Engineer: What surface does this 86-residue minibinder cover on its target, glutathione peroxidase?

The target sequence is: MSSDVPESFYDLKPLDKKSQQFDFHQLEGKVVLVVNVASKCGFTPQYKGLEELYKTYHDQGLEILGFPCNQFGRQEPGTDEEIASFCTLNYGVTFPVLKKIDVNGDHADPVYKFLKSKKAGILGFRGIKWNFEKFIIDKQGNVFQRYSSMSTPETLDADIAKLLA

The starting binder is: HPLSGKEARELEEFDRKGDKRMDRIQELLLELKDDYGFTGMRIEGLMATFEVKIDGATESDNAFLQALDNAIATLERIIAEEKRLQ

Predicted complex (target, then binder):
Amino acid sequence: MSSDVPESFYDLKPLDKKSQQFDFHQLEGKVVLVVNVASKCGFTPQYKGLEELYKTYHDQGLEILGFPCNQFGRQEPGTDEEIASFCTLNYGVTFPVLKKIDVNGDHADPVYKFLKSKKAGILGFRGIKWNFEKFIIDKQGNVFQRYSSMSTPETLDADIAKLLA
Amino acid sequence: HPLSGKEARELEEFDRKGDKRMDRIQELLLELKDDYGFTGMRIEGLMATFEVKIDGATESDNAFLQALDNAIATLERIIAEEKRLQ
């Protein structure tokens, strides 16, 4: 195990858009949806579905974390401030959008090194393939499921409801 | 639940082969964008077409890698046509 990837989801501490630590211990007991996002991607309408899930389930214990990433077609080139403004102004996003990171390669953020190590995609392939891949983490910090870019937020509803019950 | 040494090496090899192909796909998409003026919308349309085939290639490791190779070949053909038009 790499020394920069903790064994517990809750020991992860990525940076928020202000470069301050977002300590995942605050997520204990919640269902968490983690998504890599890009404002210039054709999948940006998925922000609407994500916000609808957030509004529906946040008070029941769902948290959503958006990680901007520029590794797929360079579709997230802006500053953290510009990215946050885009999400709020165009899609009314109210869930946290954190600091832009890499999700693949040697410099991938520890959050994504952790997530990929716990849940592979199709046929066991671990790499993130495009914008808007999704991971759901259960109330105990275990990675429940991983969903490809083609899975719309609406298709995650049943799994979220089940994990919150 | 733990993988055997052989199984672990096979999974790592599959990841390496897939990562190499994904890196090549990104390189070619960026060439179309940077050198041939493809818009982000066109790049997204190409990738969406590839993702349908990649996500559907569930029969075997070879089918998955072949779907990636097909995307690479498609992008190389598009670049070759763009070069001919210059």

Analyst: The site is mostly loops, taking in target residues K40 to F43, Q71 to Q75, much of I122 to W130, and S148 to M150. Every structure and binding effect here is computed rather than measured.

Engineer: The start is our working design. True or false: with L30S+D55L, it no longer binds as well.

Analyst: True, it is predicted to bind less well. Helix 1 loses a hydrophobic side chain and helix 2 loses a charge. Neither version has a reliable placement on the target, so contacts cannot explain the drop.

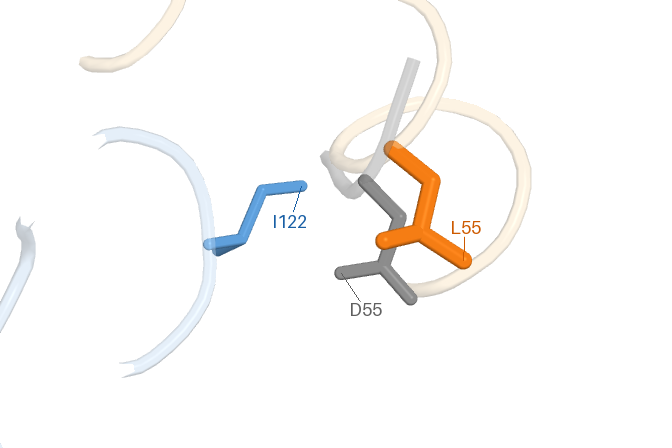
D55L is shown near target I122, with the old binder overlaid on the new pose, the old side chain gray, the new one orange and the target blue. The close-ups each come from a single predicted structure, whose polar contacts are dashed; some don't hold up in repeat predictions, and the text doesn't count them.

Engineer: Pick the word for binding with G18M+I43V: stronger or weaker?

Analyst: Weaker, by prediction. Methionine adds bulk to helix 1 and valine trims helix 2, but how either meets the target is uncertain.

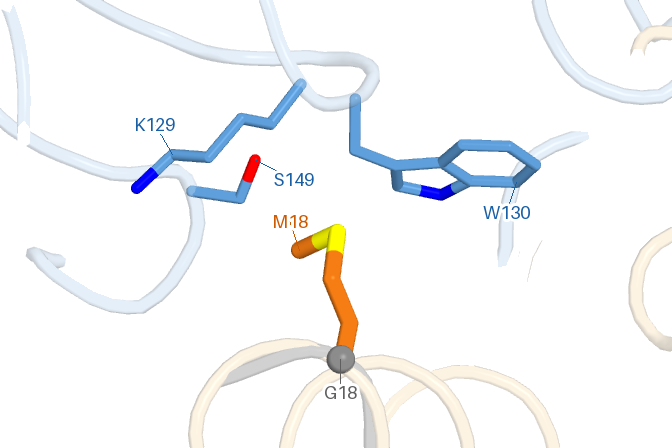
G18M is shown with target K129, W130 and S149, the old binder overlaid on the new pose.

Engineer: Would Q26F hurt the binder's grip?

Analyst: Yes, it is expected to weaken binding. An aromatic ring replaces a polar amide in helix 1, with no dependable contacts to say why that matters.

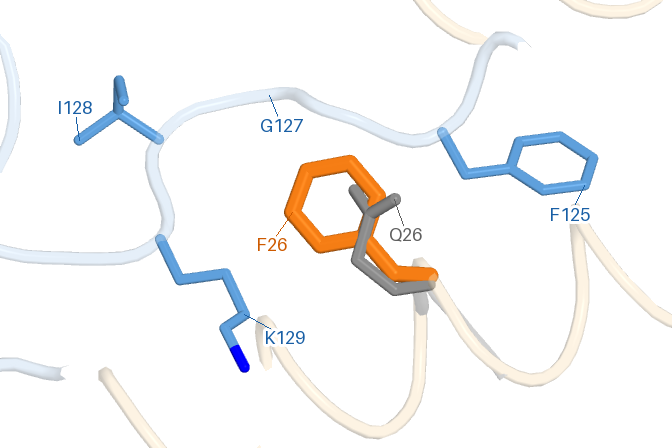
Q26F is shown with target F125, G127, I128 and K129, the two binders superimposed.

Engineer: What verdict would you give M22F?

Analyst: Neutral; predicted binding is about flat. This helix 1 position stays hydrophobic and the pose stays unsettled, so the working design keeps methionine.

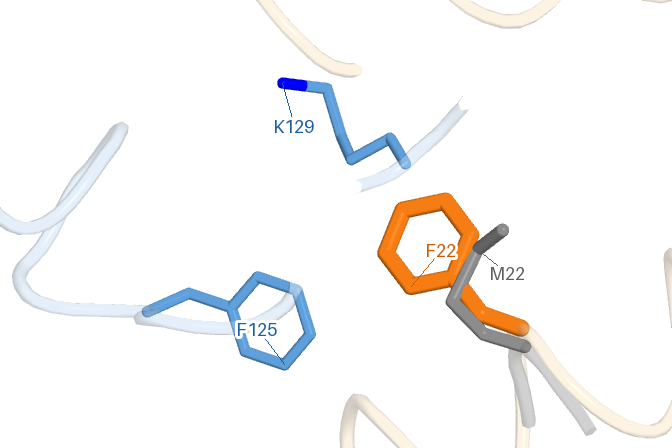
M22F is shown with target F125 and K129.

Engineer: Is D15N+E44D a stronger binder than the working design?

Analyst: No, it is modelled as weaker. Position 15 in helix 1 loses its charge, while position 44 in helix 2 keeps its charge on a shorter side chain. Neither has trustworthy contacts.

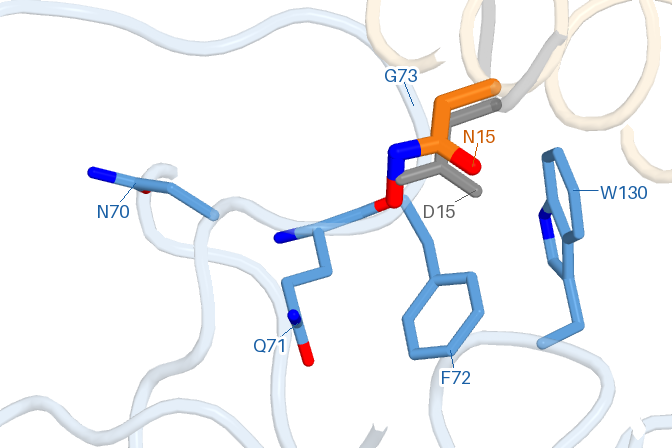
D15N is shown with target Q71, F72, G73 and W130, the two binders superimposed.

Engineer: True or false: D15Y+F64I binds less well than the working design.

Analyst: True, according to the prediction. Helix 1 gains an aromatic ring and helix 3 loses one. The placement is too uncertain to blame either.

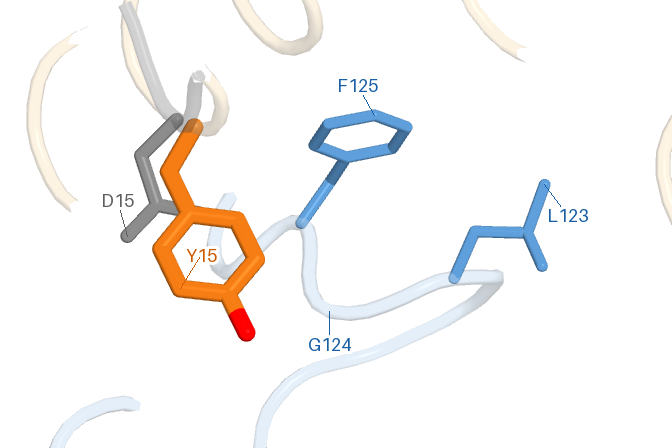
D15Y is shown with target L123, G124 and F125, the two binders superimposed.

Engineer: Stronger or weaker with A57Y?

Analyst: Weaker, as computed. A small residue in a binder loop becomes a bulky one, and the structures offer no clear explanation.

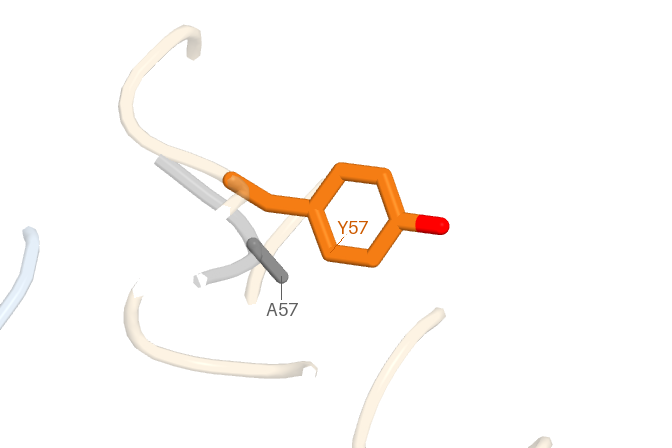
A57Y is shown with no target residue close enough to draw.

Engineer: Would E51Q+F64W loosen the binder's hold?

Analyst: Yes, predicted binding falls. The pair removes a charge from helix 2 and enlarges a ring in helix 3, without giving the binder a definite position.

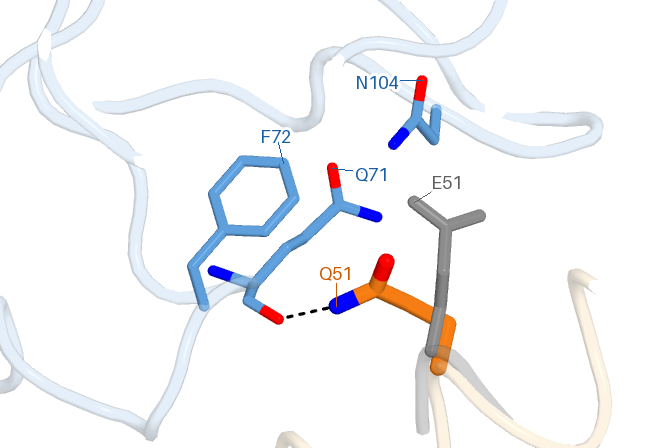
E51Q is shown with target Q71, F72 and N104, the two binders superimposed.

Engineer: What is your verdict on E44T+I54R?

Analyst: Unfavourable; modelled binding goes down. Helix 2 trades an acid for a branched hydroxyl side chain, and a hydrophobic residue for a positive one. Their contacts are unresolved, and their effects cannot be separated.

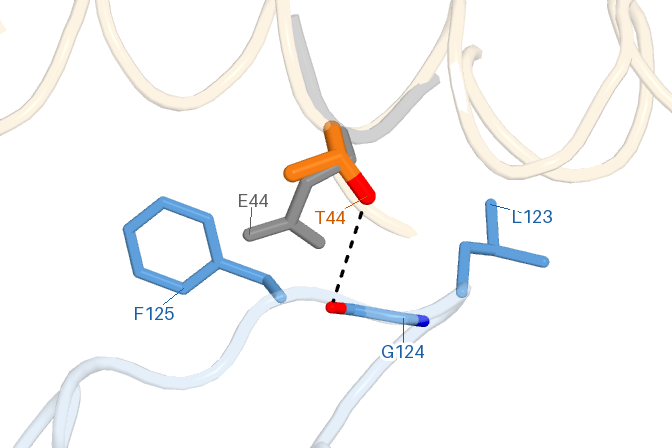
E44T is shown with target L123, G124 and F125, the two binders superimposed.

Engineer: Does D61P make a stronger binder?

Analyst: No, a weaker one in the prediction. Proline restricts the backbone and might disturb helix 3, though no reliable complex supports that guess. The start remains the working design.

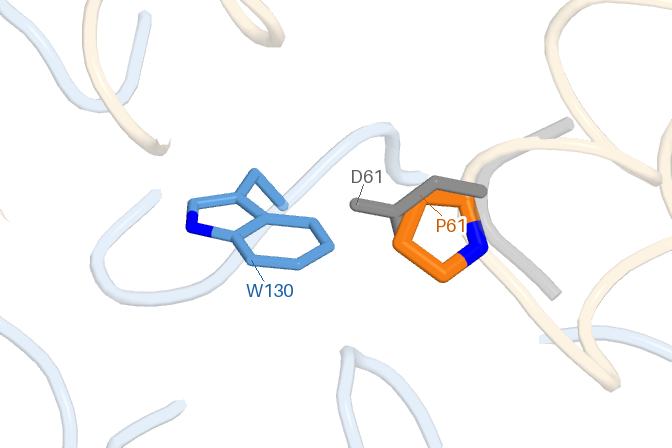
D61P is shown with target W130, the two binders superimposed.

Engineer: True or false: with D15N+E44S, the binder no longer binds as well.

Analyst: False; it is predicted to bind far better, and this becomes the working design. The previously uncertain pose is now well defined. Binder N15 hydrogen-bonds to the backbone of target G124 and R126, and rests against F125 and R126. Binder S44 hydrogen-bonds to the backbone of target G42.

Engineer: Can either mutation take the credit?

Analyst: D15N+E44D differs only at position 44, so with N15 present, the predictions clearly prefer serine to aspartate. A small neutral hydroxyl plausibly suits this loop because it can donate a hydrogen bond, which a carboxylate cannot. Threonine can too, but its trial includes I54R and lacks N15. The contribution of D15N alone is unknown.

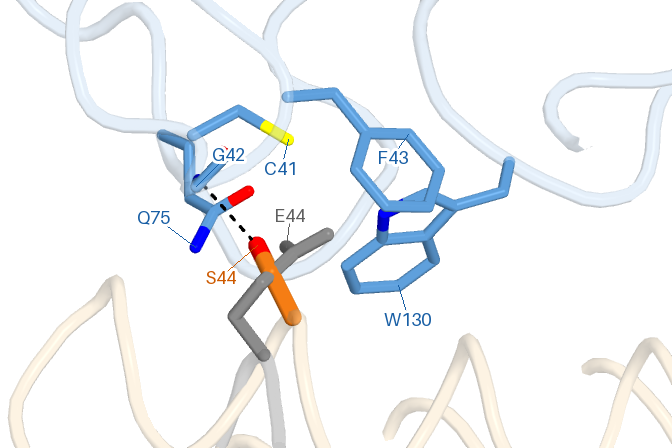
E44S is shown with target C41, G42, F43, Q75 and W130.

Engineer: Which word fits M22W: stronger or weaker?

Analyst: Weaker, and by a large predicted margin. Binder M22 nestles against target F125 and K129, whereas with tryptophan the binder has no settled position. The rigid double ring may not fit where flexible methionine does. The neutral M22F result comes from a binder already lacking a clear pose, so it says little about the room here.

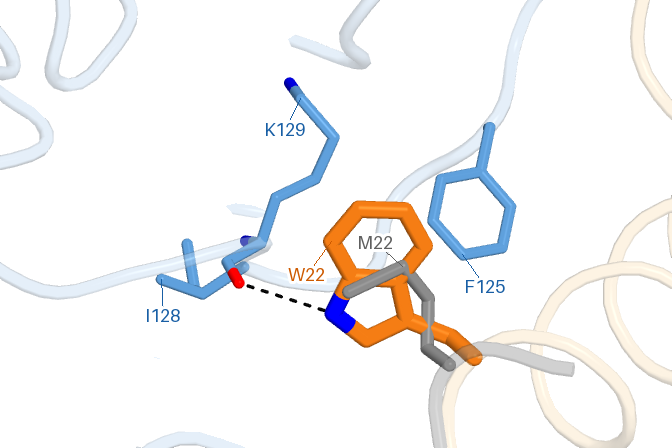
M22W is shown with target F125, I128 and K129.

Engineer: Would L11F hurt the grip?

Analyst: Yes, it is expected to weaken binding greatly. Binder L11, in helix 1, lies against target G124, and the phenylalanine variant cannot be placed reliably. Glycine has no side chain, so leucine sits against the main chain, where a ring may be too bulky.

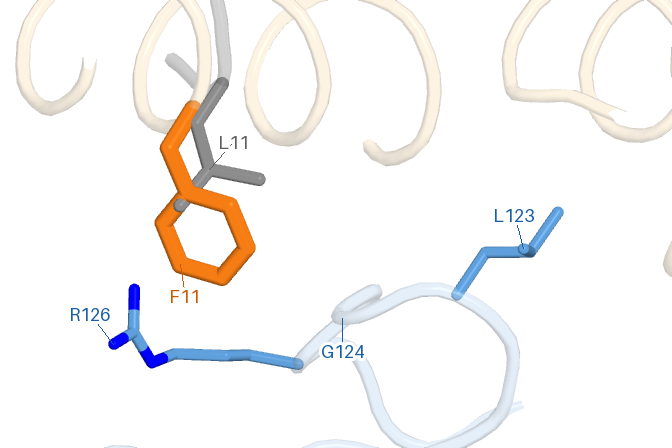
L11F is shown with target L123, G124 and R126.

Engineer: How would you judge G40D?

Analyst: Favourable; predicted binding goes up, and the working design takes it on. Binder G40, in helix 2, hydrogen-bonds through its backbone to target Q75. Aspartate keeps that bond, adds one from its side chain to Q75, and presses against target K40 and Q75. The nearby lysine may also suit its negative charge. These gains apparently outweigh the loss of packing between binder Q26 and target W130, and between binder F64 and target L123.

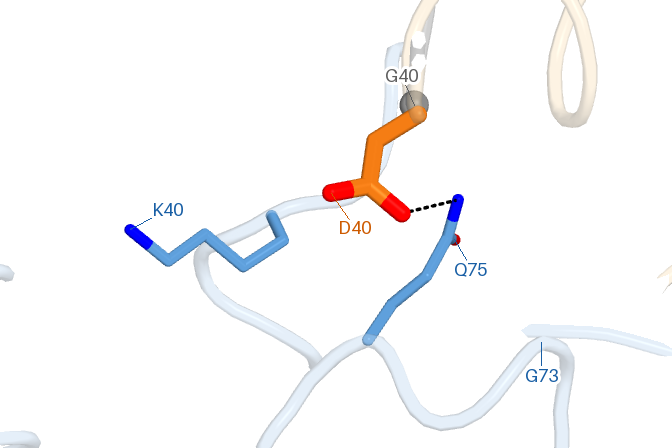
G40D is shown with target K40, G73 and Q75.

Engineer: Is D40L+D55A stronger than the working design?

Analyst: No, it is computed to be far weaker. Leucine cannot make binder D40's side-chain hydrogen bond to target Q75. Alanine cannot replace binder D55's salt bridge to target K129 or its hydrogen bond to S148. The pose becomes uncertain, probably through losing these polar links, though either mutation could be mainly responsible. Both aspartates stay.

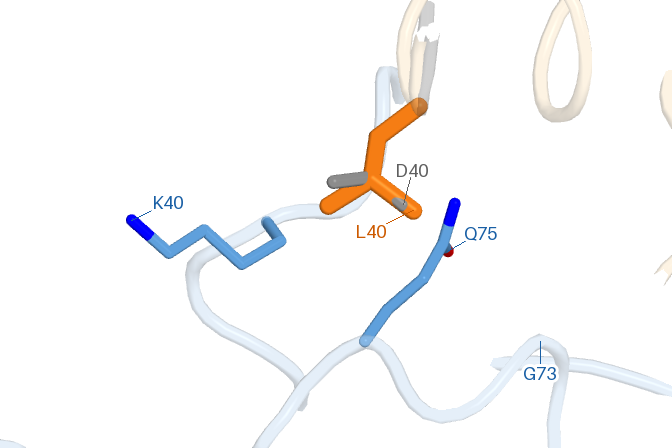
D40L is shown with target K40, G73 and Q75, the variant overlaid on the earlier design's pose.

Engineer: True or false: E51L leaves the binder holding the target less well.

Analyst: False; predicted binding improves, and the mutation is kept. Binder E51, in helix 2, lies against target W130 and M150, with its negative charge close to target E133. Leucine keeps that packing and also touches target K129. It likely helps by removing the repulsion and matching a largely hydrophobic patch. E51Q also removes the charge, but its trial includes F64W and a different background, so it does not test this idea.

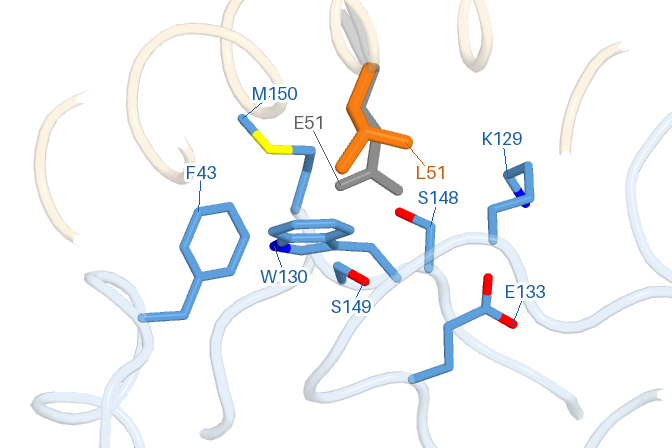
E51L is shown with target K129, W130, E133 and M150.

Engineer: Which design ranks best overall?

Analyst: The one carrying D15N+G40D+E44S+E51L. It is predicted to bind far better than the start, with a confidently modelled interface.

Its sequence is: HPLSGKEARELEEFNRKGDKRMDRIQELLLELKDDYGFTDMRISGLMATFLVKIDGATESDNAFLQALDNAIATLERIIAEEKRLQ

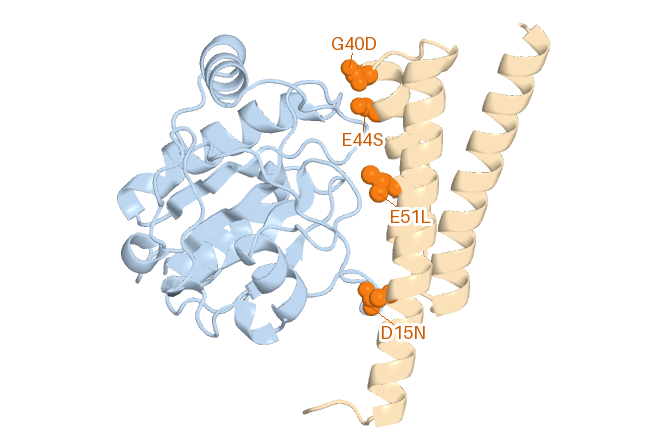
The whole final complex is shown with the target pale blue, the binder pale orange and the side chains that differ from the start as orange spheres.

Engineer: What does this target want from a binder?

Analyst: The predictions favour neutral hydrogen-bonding side chains against its loop backbones: binder N15 at target G124 and R126, and binder S44 at target G42. They favour aliphatic packing, with binder L11 on target G124, binder M22 on target F125 and K129, and binder L51 on target W130 and M150. Acids suit binder position 40, beside target K40 and Q75, and probably 55, beside target K129.

Other modelled contacts are untested by mutation. Binder F14 lies on target L123 and F125, and binder L29 and M47 on target W130. Binder E12 and D34 form salt bridges with target R126 and R74, respectively.

On the binder, the predictions argue against phenylalanine at 11, tryptophan at 22, an acid at 44 or 51, and removing the aspartates at 40 and 55 together.